# Tuning a minibinder against a Holliday junction resolvase

The target is a bacterial Holliday junction resolvase, or possibly one domain of it: MVNGKQKGSAGERELAGKLREHGFTARRSQQFCGAAGDSDVLCTELAEYHIECKRVEKLNVDNAMDQSLRDCKDKTPIVCHRRNHKPWLVTMYLEDWLKLVKNER

The starting binder is a 66-residue miniprotein: MKVGELTKDEVTIDIIEDEDPNDRIIYFLDALYRGKLLFAAGPYYTLKEASEQAPILLKRVVKMQQ

Here is the predicted structure of the unmutated complex.
């Protein structure tokens, strides 16, 4: 039933759908070139974030954040992740989250 | 997957087909200027709806780049 790319895309479709439920313009990135291929999920309202999507039962959060950081360029790296039968979680560096709560920008 | 496009004055509107988690077909419009993605619009629930909105979006984005 799964191959590597289609298995990964199922999680990305799931995350994009969750974002759409909350009013965001989101879709999985698909295999197009350019800036559209940087994040696992494109979301117009979250363009300042690089989104890595991990739909796995066991996540090494440090490795996932390291991957997001390697790929984020000028964006803020985050990881959106979910296990079966659990809500979606987002992991980000503390400093980035503190910027949001202080509303400095 | 890309299923259509409109281009004018270095603006491209790509019509993108995808599936939601319940296997419904949905569509998006990607607005690009000189090959760089500016934003996406959608979702649209039929190709007809997306195709009708694409030239409207194209005209708007072309004007924004002037």
């Amino acid at each position: 039933m799964v191959n590597g790319k289609q298995k990964g895309s199922a999680g990305e479709r799931e995350l994009a759908g969750k974002l759409r439920e909350h009013g965001f313009t989101a879709r999985r990135s698909q295999q197009f070139c350019g800036a559209a291929g940087d994040s696992d999920v494109l979301c117009t309202e979250l363009a300042e974030y690089h989104i890595e999507c991990k739909r796995v039962e066991k996540l090494n959060v440090d490795n996932a954040m390291d991957q997001s950081l390697r790929d984020c360029k000028d964006k803020t790296p985050i990881v959106c992740h979910r296990r079966n039968h659990k809500p979606w979680l987002v992991t980000m560096y503390l400093e980035d989250w503190l910027k949001l709560v202080k509303n400095e920008r | 997957m890309k299923v259509g496009e409109l281009t004018k004055d270095e603006v491209t509107i790509d019509i993108i087909e995808d599936e939601d988690p319940n296997d419904r077909i949905i569509y998006f419009l990607d607005a690009l200027y000189r090959g760089k993605l500016l934003f996406a619009a959608g979702p649209y629930y039929t190709l007809k709806e997306a195709s009708e909105q694409a030239p409207i979006l194209l005209k708007r984005v072309v004007k924004m780049q002037q």

The site has a charged side and a more water-repelling one. A target helix presents R13, G17, R20 and E21, and a nearby strand adds R27 and R28, followed by Q30 in a loop. Beside this arginine-rich surface lies a patch formed by T25, A26, L42 and T44.

The starting binder meets the target's arginines with acidic D18, E19 and D30 and lays F28 across them. The backbones of binder E17 and A40 hydrogen-bond to target Q30 and T44, respectively.

Nothing here is measured in a lab: every structure and every effect is a computational prediction. Each design adds swaps to the best binder so far, called the reference, and is compared with it.

## Design 1: T7V + D18S

The predicted effect of T7V + D18S is negative. In the reference, binder T7 has no lasting contact with the target, while D18 forms salt bridges with target R13 and R28. Serine lacks the charge for those, but the variant has no reliable bound structure, and either swap could be responsible. The starting binder remains the reference.

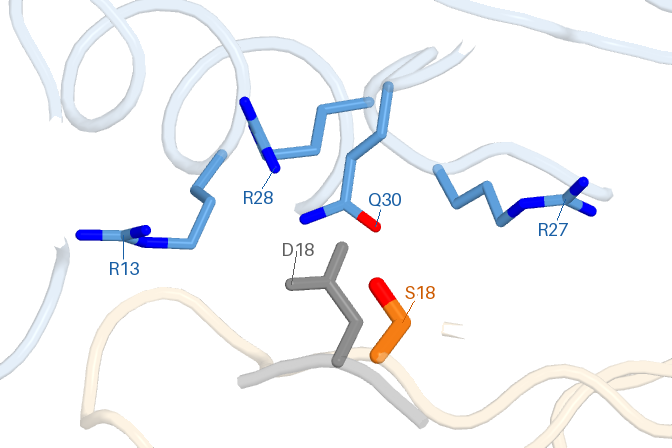
D18S is shown with target R13, R27, R28 and Q30, with the old side chain in gray, the new one in orange and target residues in blue. In every panel, a dashed line is a polar contact in that particular model; some don't hold up in repeat predictions, and the text doesn't count them.

## Design 2: E17K + D18P

E17K + D18P is predicted to destabilize the complex severely, and the pair is dropped. Both positions lie in the binder's second strand, where the E17 backbone bonds to target Q30 and D18 pairs with target arginines. The new binding mode is uncertain, but proline may distort the strand, and lysine brings positive charge toward an already positive surface.

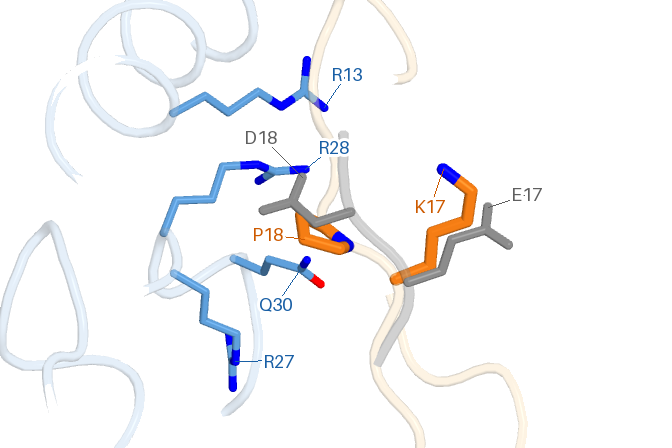
E17K and D18P are overlaid on the reference pose beside target R13, R27, R28 and Q30.

## Design 3: K2L + I13V

With K2L + I13V, the predicted effect is strongly negative, so the reference stands. Binder K2, in the first strand, only grazes target Q30 and F32, and I13, in the second, has no regular partner on the target. The variant cannot be placed with confidence, and these sparse contacts do not explain the loss.

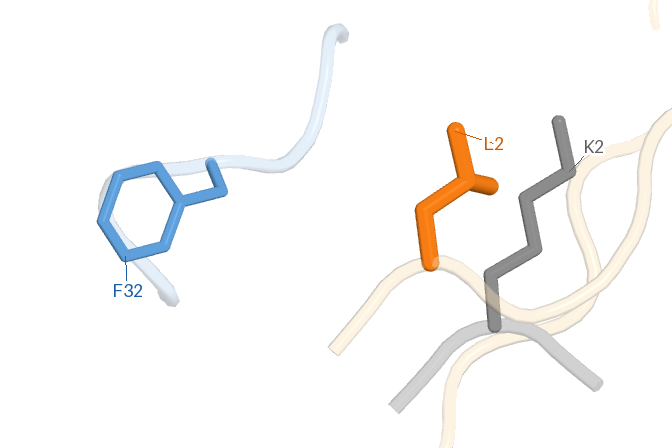
K2L appears next to target F32.

## Design 4: F28W + P43W

A large destabilization is predicted for F28W + P43W, and neither swap is kept. Binder F28, in the third strand, rests against target R20, A26 and R27, while loop residue P43 leans on target R20. Tryptophan may be too bulky at one or both positions, though no dependable pose is available to confirm a clash.

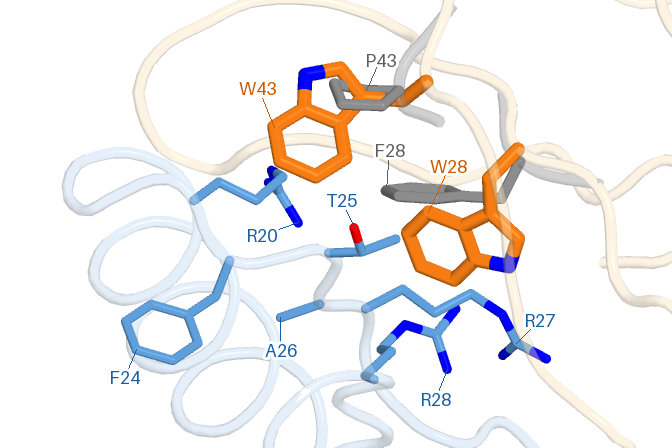
F28W and P43W are laid onto the reference pose with target R20, F24, T25, A26, R27 and R28.

## Design 5: D18S + A40L

D18S + A40L is predicted to stabilize the complex greatly and becomes the reference. In the binder's fourth strand, L40 keeps the backbone hydrogen bond to target T44 and adds a hydrophobic contact with target L42. Binder S18 trades the salt bridges of aspartate for a hydrogen bond to target Q30.

Other binder residues take up the freed arginines, with E19 pairing with target R28 and D23 with target R13. Binder F39 also settles against target T44, while M1 loses its backbone bond to target Q30. Since D18S also appears in the unfavorable design 1, leucine is the likelier source of the gain, but neither swap is tested alone.

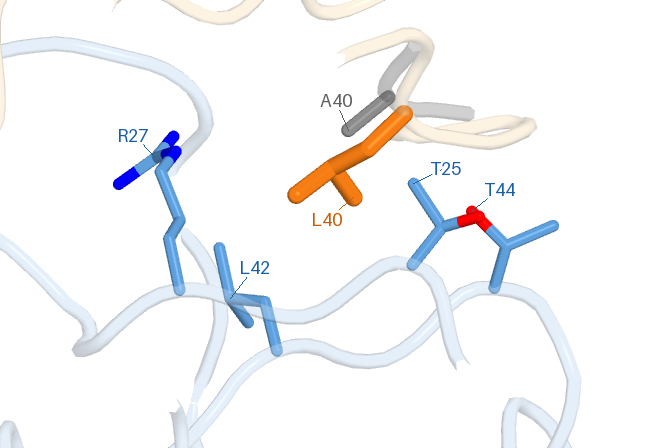
A40L is shown among target T25, R27, L42 and T44.

## Design 6: P21N + L40E

The pair P21N + L40E has a strongly negative predicted effect and is set aside. In the reference, binder P21 sits in a loop against target G17, and L40 touches target L42. No clear bound arrangement emerges for the variant. Glutamate is probably a poor partner for a nonpolar surface, and losing proline could also loosen the loop.

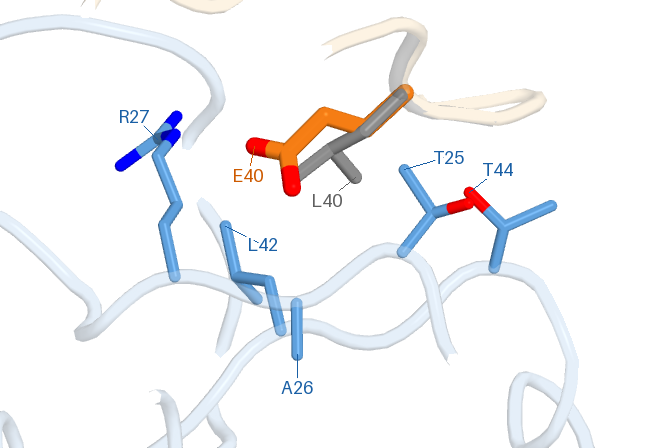
L40E is superimposed on the reference pose near target T25, A26, R27, L42 and T44.

## Design 7: S18F + E19D

Together, S18F + E19D are predicted to destabilize the complex, leaving the reference unchanged. Binder F18 lies against target R13, R27 and R28 but gives up serine's hydrogen bond to target Q30. The shorter D19 loses the salt bridge to target R28 and only skims R13. Binder I16 and P21 also come away from target R27 and G17, which suggests that the large ring gains its contacts at the expense of its neighbors.

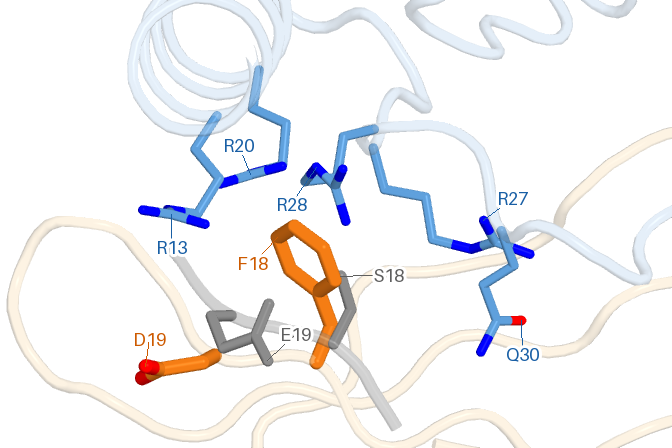
S18F and E19D are drawn with target R13, R20, R27, R28 and Q30.

## Design 8: I26V + A41S

For I26V + A41S, the predicted effect is negative, and the swaps are discarded. Shortening I26 in the binder's third strand removes a faint contact with target R20. In the fourth strand, S41 brushes target T25 much as alanine does. Such small differences offer little explanation.

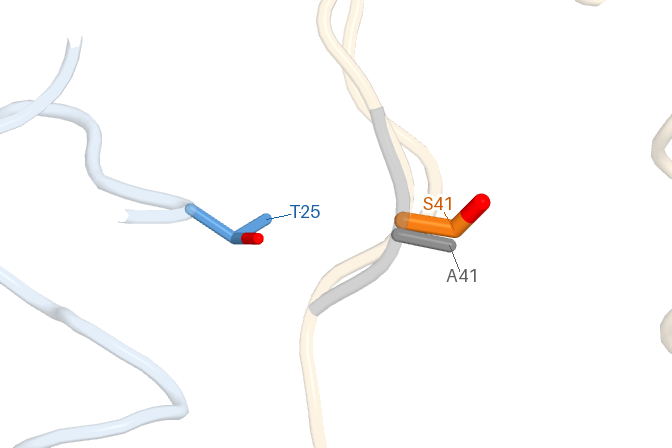
A41S is shown beside target T25.

## Design 9: T12A + P21E

T12A + P21E has a positive predicted effect, and both swaps carry forward. Binder position 12, in the second strand, has no persistent target contact before or after. At loop position 21, proline's contact with target G17 gives way to a salt bridge with target R20. That pairing plausibly drives the gain, even though it brings the new glutamate near the like charge of the target's own E21.

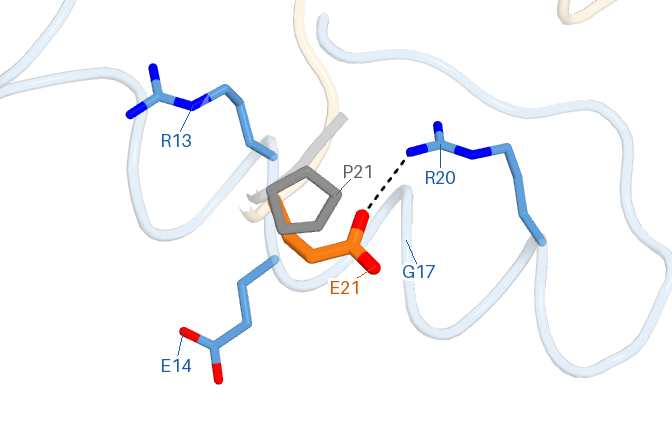
P21E appears with target R13, E14, G17 and R20.

## Design 10: E19K + L40R

E19K + L40R is predicted to destabilize the complex sharply, so the reference holds. There, binder E19 pairs with target R28, and L40 nestles against target T25 and L42. The variant's placement is unresolved, but lysine would be expected to repel the target arginine, and binder R40 would put a charge on a largely nonpolar patch.

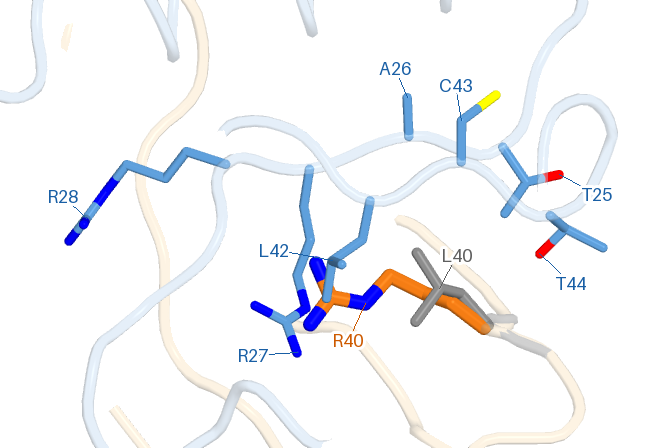
L40R is overlaid on the reference pose among target T25, A26, R27, R28, L42, C43 and T44.

## Design 11: Y27W + K59E

The predicted effect of Y27W + K59E is neutral, and the pair is not adopted. Neither position 27, in the binder's third strand, nor position 59, in its helix, engages the target consistently with either side chain. Binder I16 loses a contact with target C33 at no evident overall cost.

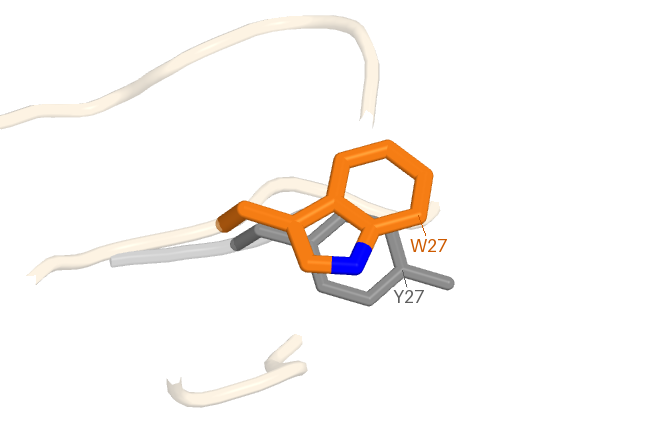
Y27W is shown with no target residue close enough to draw.

## Design 12: E19Q + L37A

A strongly negative effect is predicted for E19Q + L37A, which goes no further. Glutamine removes the charge that binder E19 uses to pair with target R28, and alanine trims a fourth-strand leucine that lightly touches target A35 and L42. The missing charge is a reasonable suspect, but without a trustworthy pose the contributions cannot be separated.

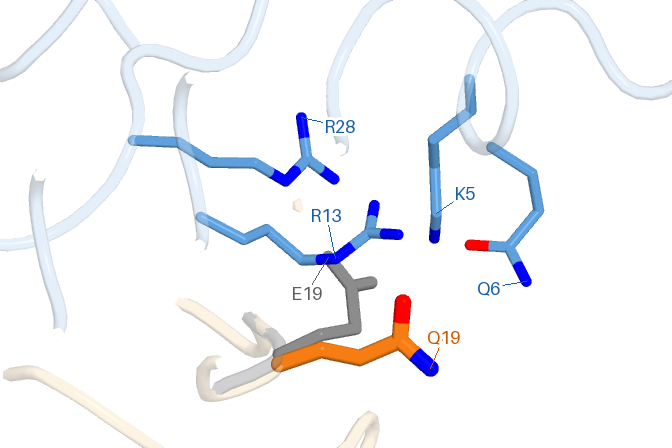
E19Q is laid onto the reference pose with target K5, Q6, R13 and R28.

## Design 13: E19Q + E21K

E19Q + E21K is predicted to destabilize the complex, and the reference keeps its glutamates. Binder Q19 loses the salt bridge to target R28 and makes only glancing contact with R13. At binder position 21, lysine switches the salt bridge from target R20 to target E21. That new pairing apparently does not make up for releasing the arginines.

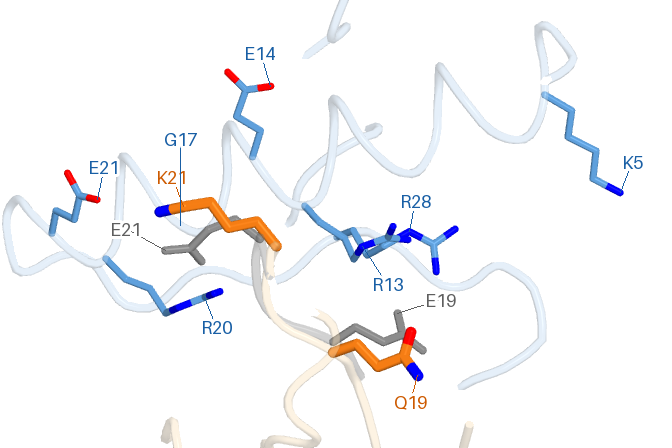
E19Q and E21K are shown with target K5, R13, E14, G17, R20, E21 and R28.

## Design 14: L40P + A41R

The predicted effect of L40P + A41R is large and negative, so both swaps are dropped. Binder P40 retains the backbone bond to target T44 and rests against that residue, but leucine's contacts with target T25 and L42 disappear. Binder R41, like alanine, hardly reaches target T25. The lost packing may be the cause, although proline in a strand and the added positive charge could also contribute.

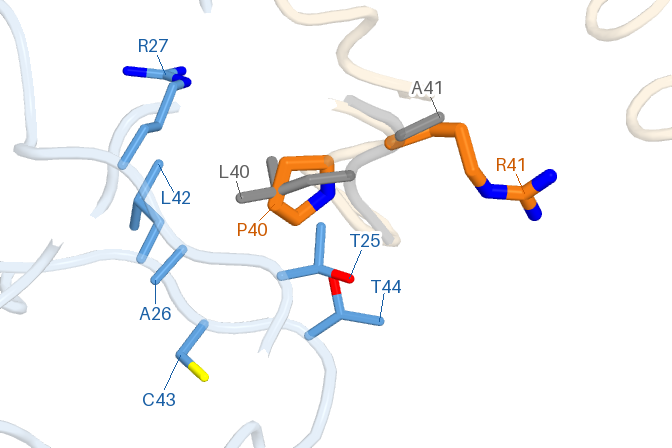
L40P and A41R appear with target T25, A26, R27, L42, C43 and T44.

## Design 15: E17Q + Y27W

E17Q + Y27W is predicted to stabilize the complex, making it the new reference. The contacts do not show why: binder Q17 keeps the backbone bond to target Q30, and W27 has no sustained target contact. Y27W is also part of the neutral design 11, which points tentatively to E17Q without isolating it.

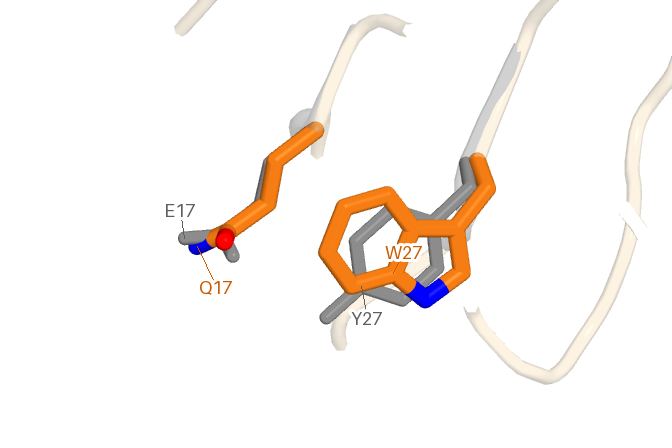
E17Q and Y27W are shown with no target residue near enough to draw.

## Design 16: E19D + A41I

E19D + A41I leaves predicted stability about the same, and the reference stays. Binder E19 forms salt bridges with target K5 and R28, whereas D19 pairs with R13 and R28. Binder I41 remains at the fringe of target T25, and L40 gains a contact with target R27. Aspartate still reaches target R28 here, unlike in design 7, which may be why it is tolerated.

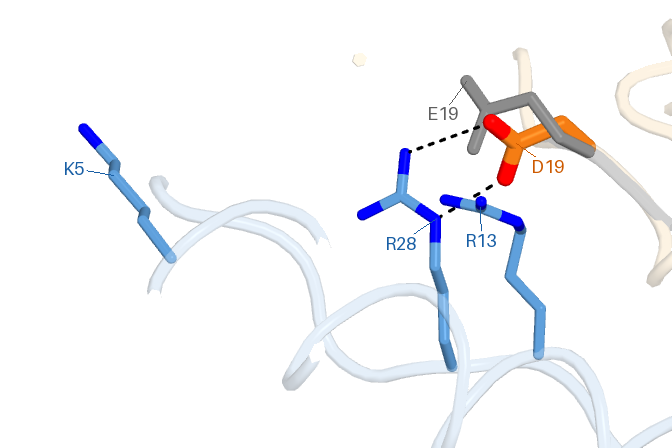
E19D is drawn with target K5, R13 and R28.

## The resulting binder

Design 15 is the best overall, and its predicted complex is far more favorable than the starting one. It carries T12A + E17Q + D18S + P21E + Y27W + A40L, and its interface is modelled with confidence.

Its sequence is: MKVGELTKDEVAIDIIQSEDENDRIIWFLDALYRGKLLFLAGPYYTLKEASEQAPILLKRVVKMQQ

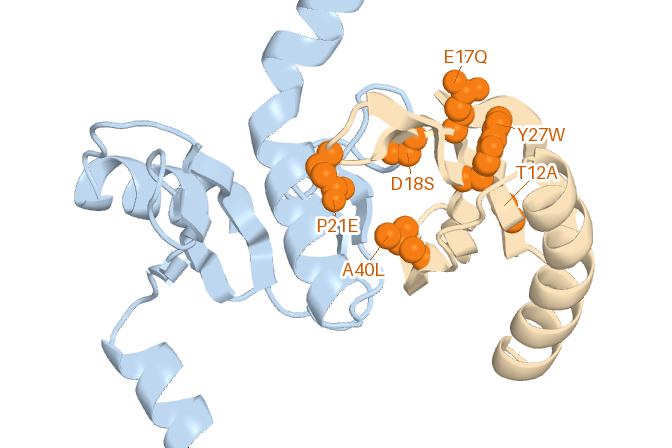
The whole final complex is shown with the target in pale blue, the binder in pale orange and side chains that differ from the start as orange spheres.

## What this target wants from a binder

The predictions favor acidic side chains placed to reach the target's basic residues. Binder E19 pairs with target K5 and R28, binder E21 with target R20, and binder D30 with target R27. Aspartate can serve at position 19 when it keeps the bridge to R28. Acid is not needed everywhere: neutral Q17 and small, polar S18 hydrogen-bond to target Q30, the former through its backbone.

On the nonpolar side, the predictions favor leucine at binder position 40, where it covers target T25, A26 and L42 while its backbone bonds to T44. Binder I16, F28, F39 and P43 supply the surrounding packing.

The predictions argue against removing or reversing the charge at binder position 19, putting a charge at 40, placing proline at strand positions 18 or 40, and adding bulky rings at 18, 28 or 43. Because every swap comes with a partner, these cautions are inferences, best supported at positions 19 and 40, where several designs agree.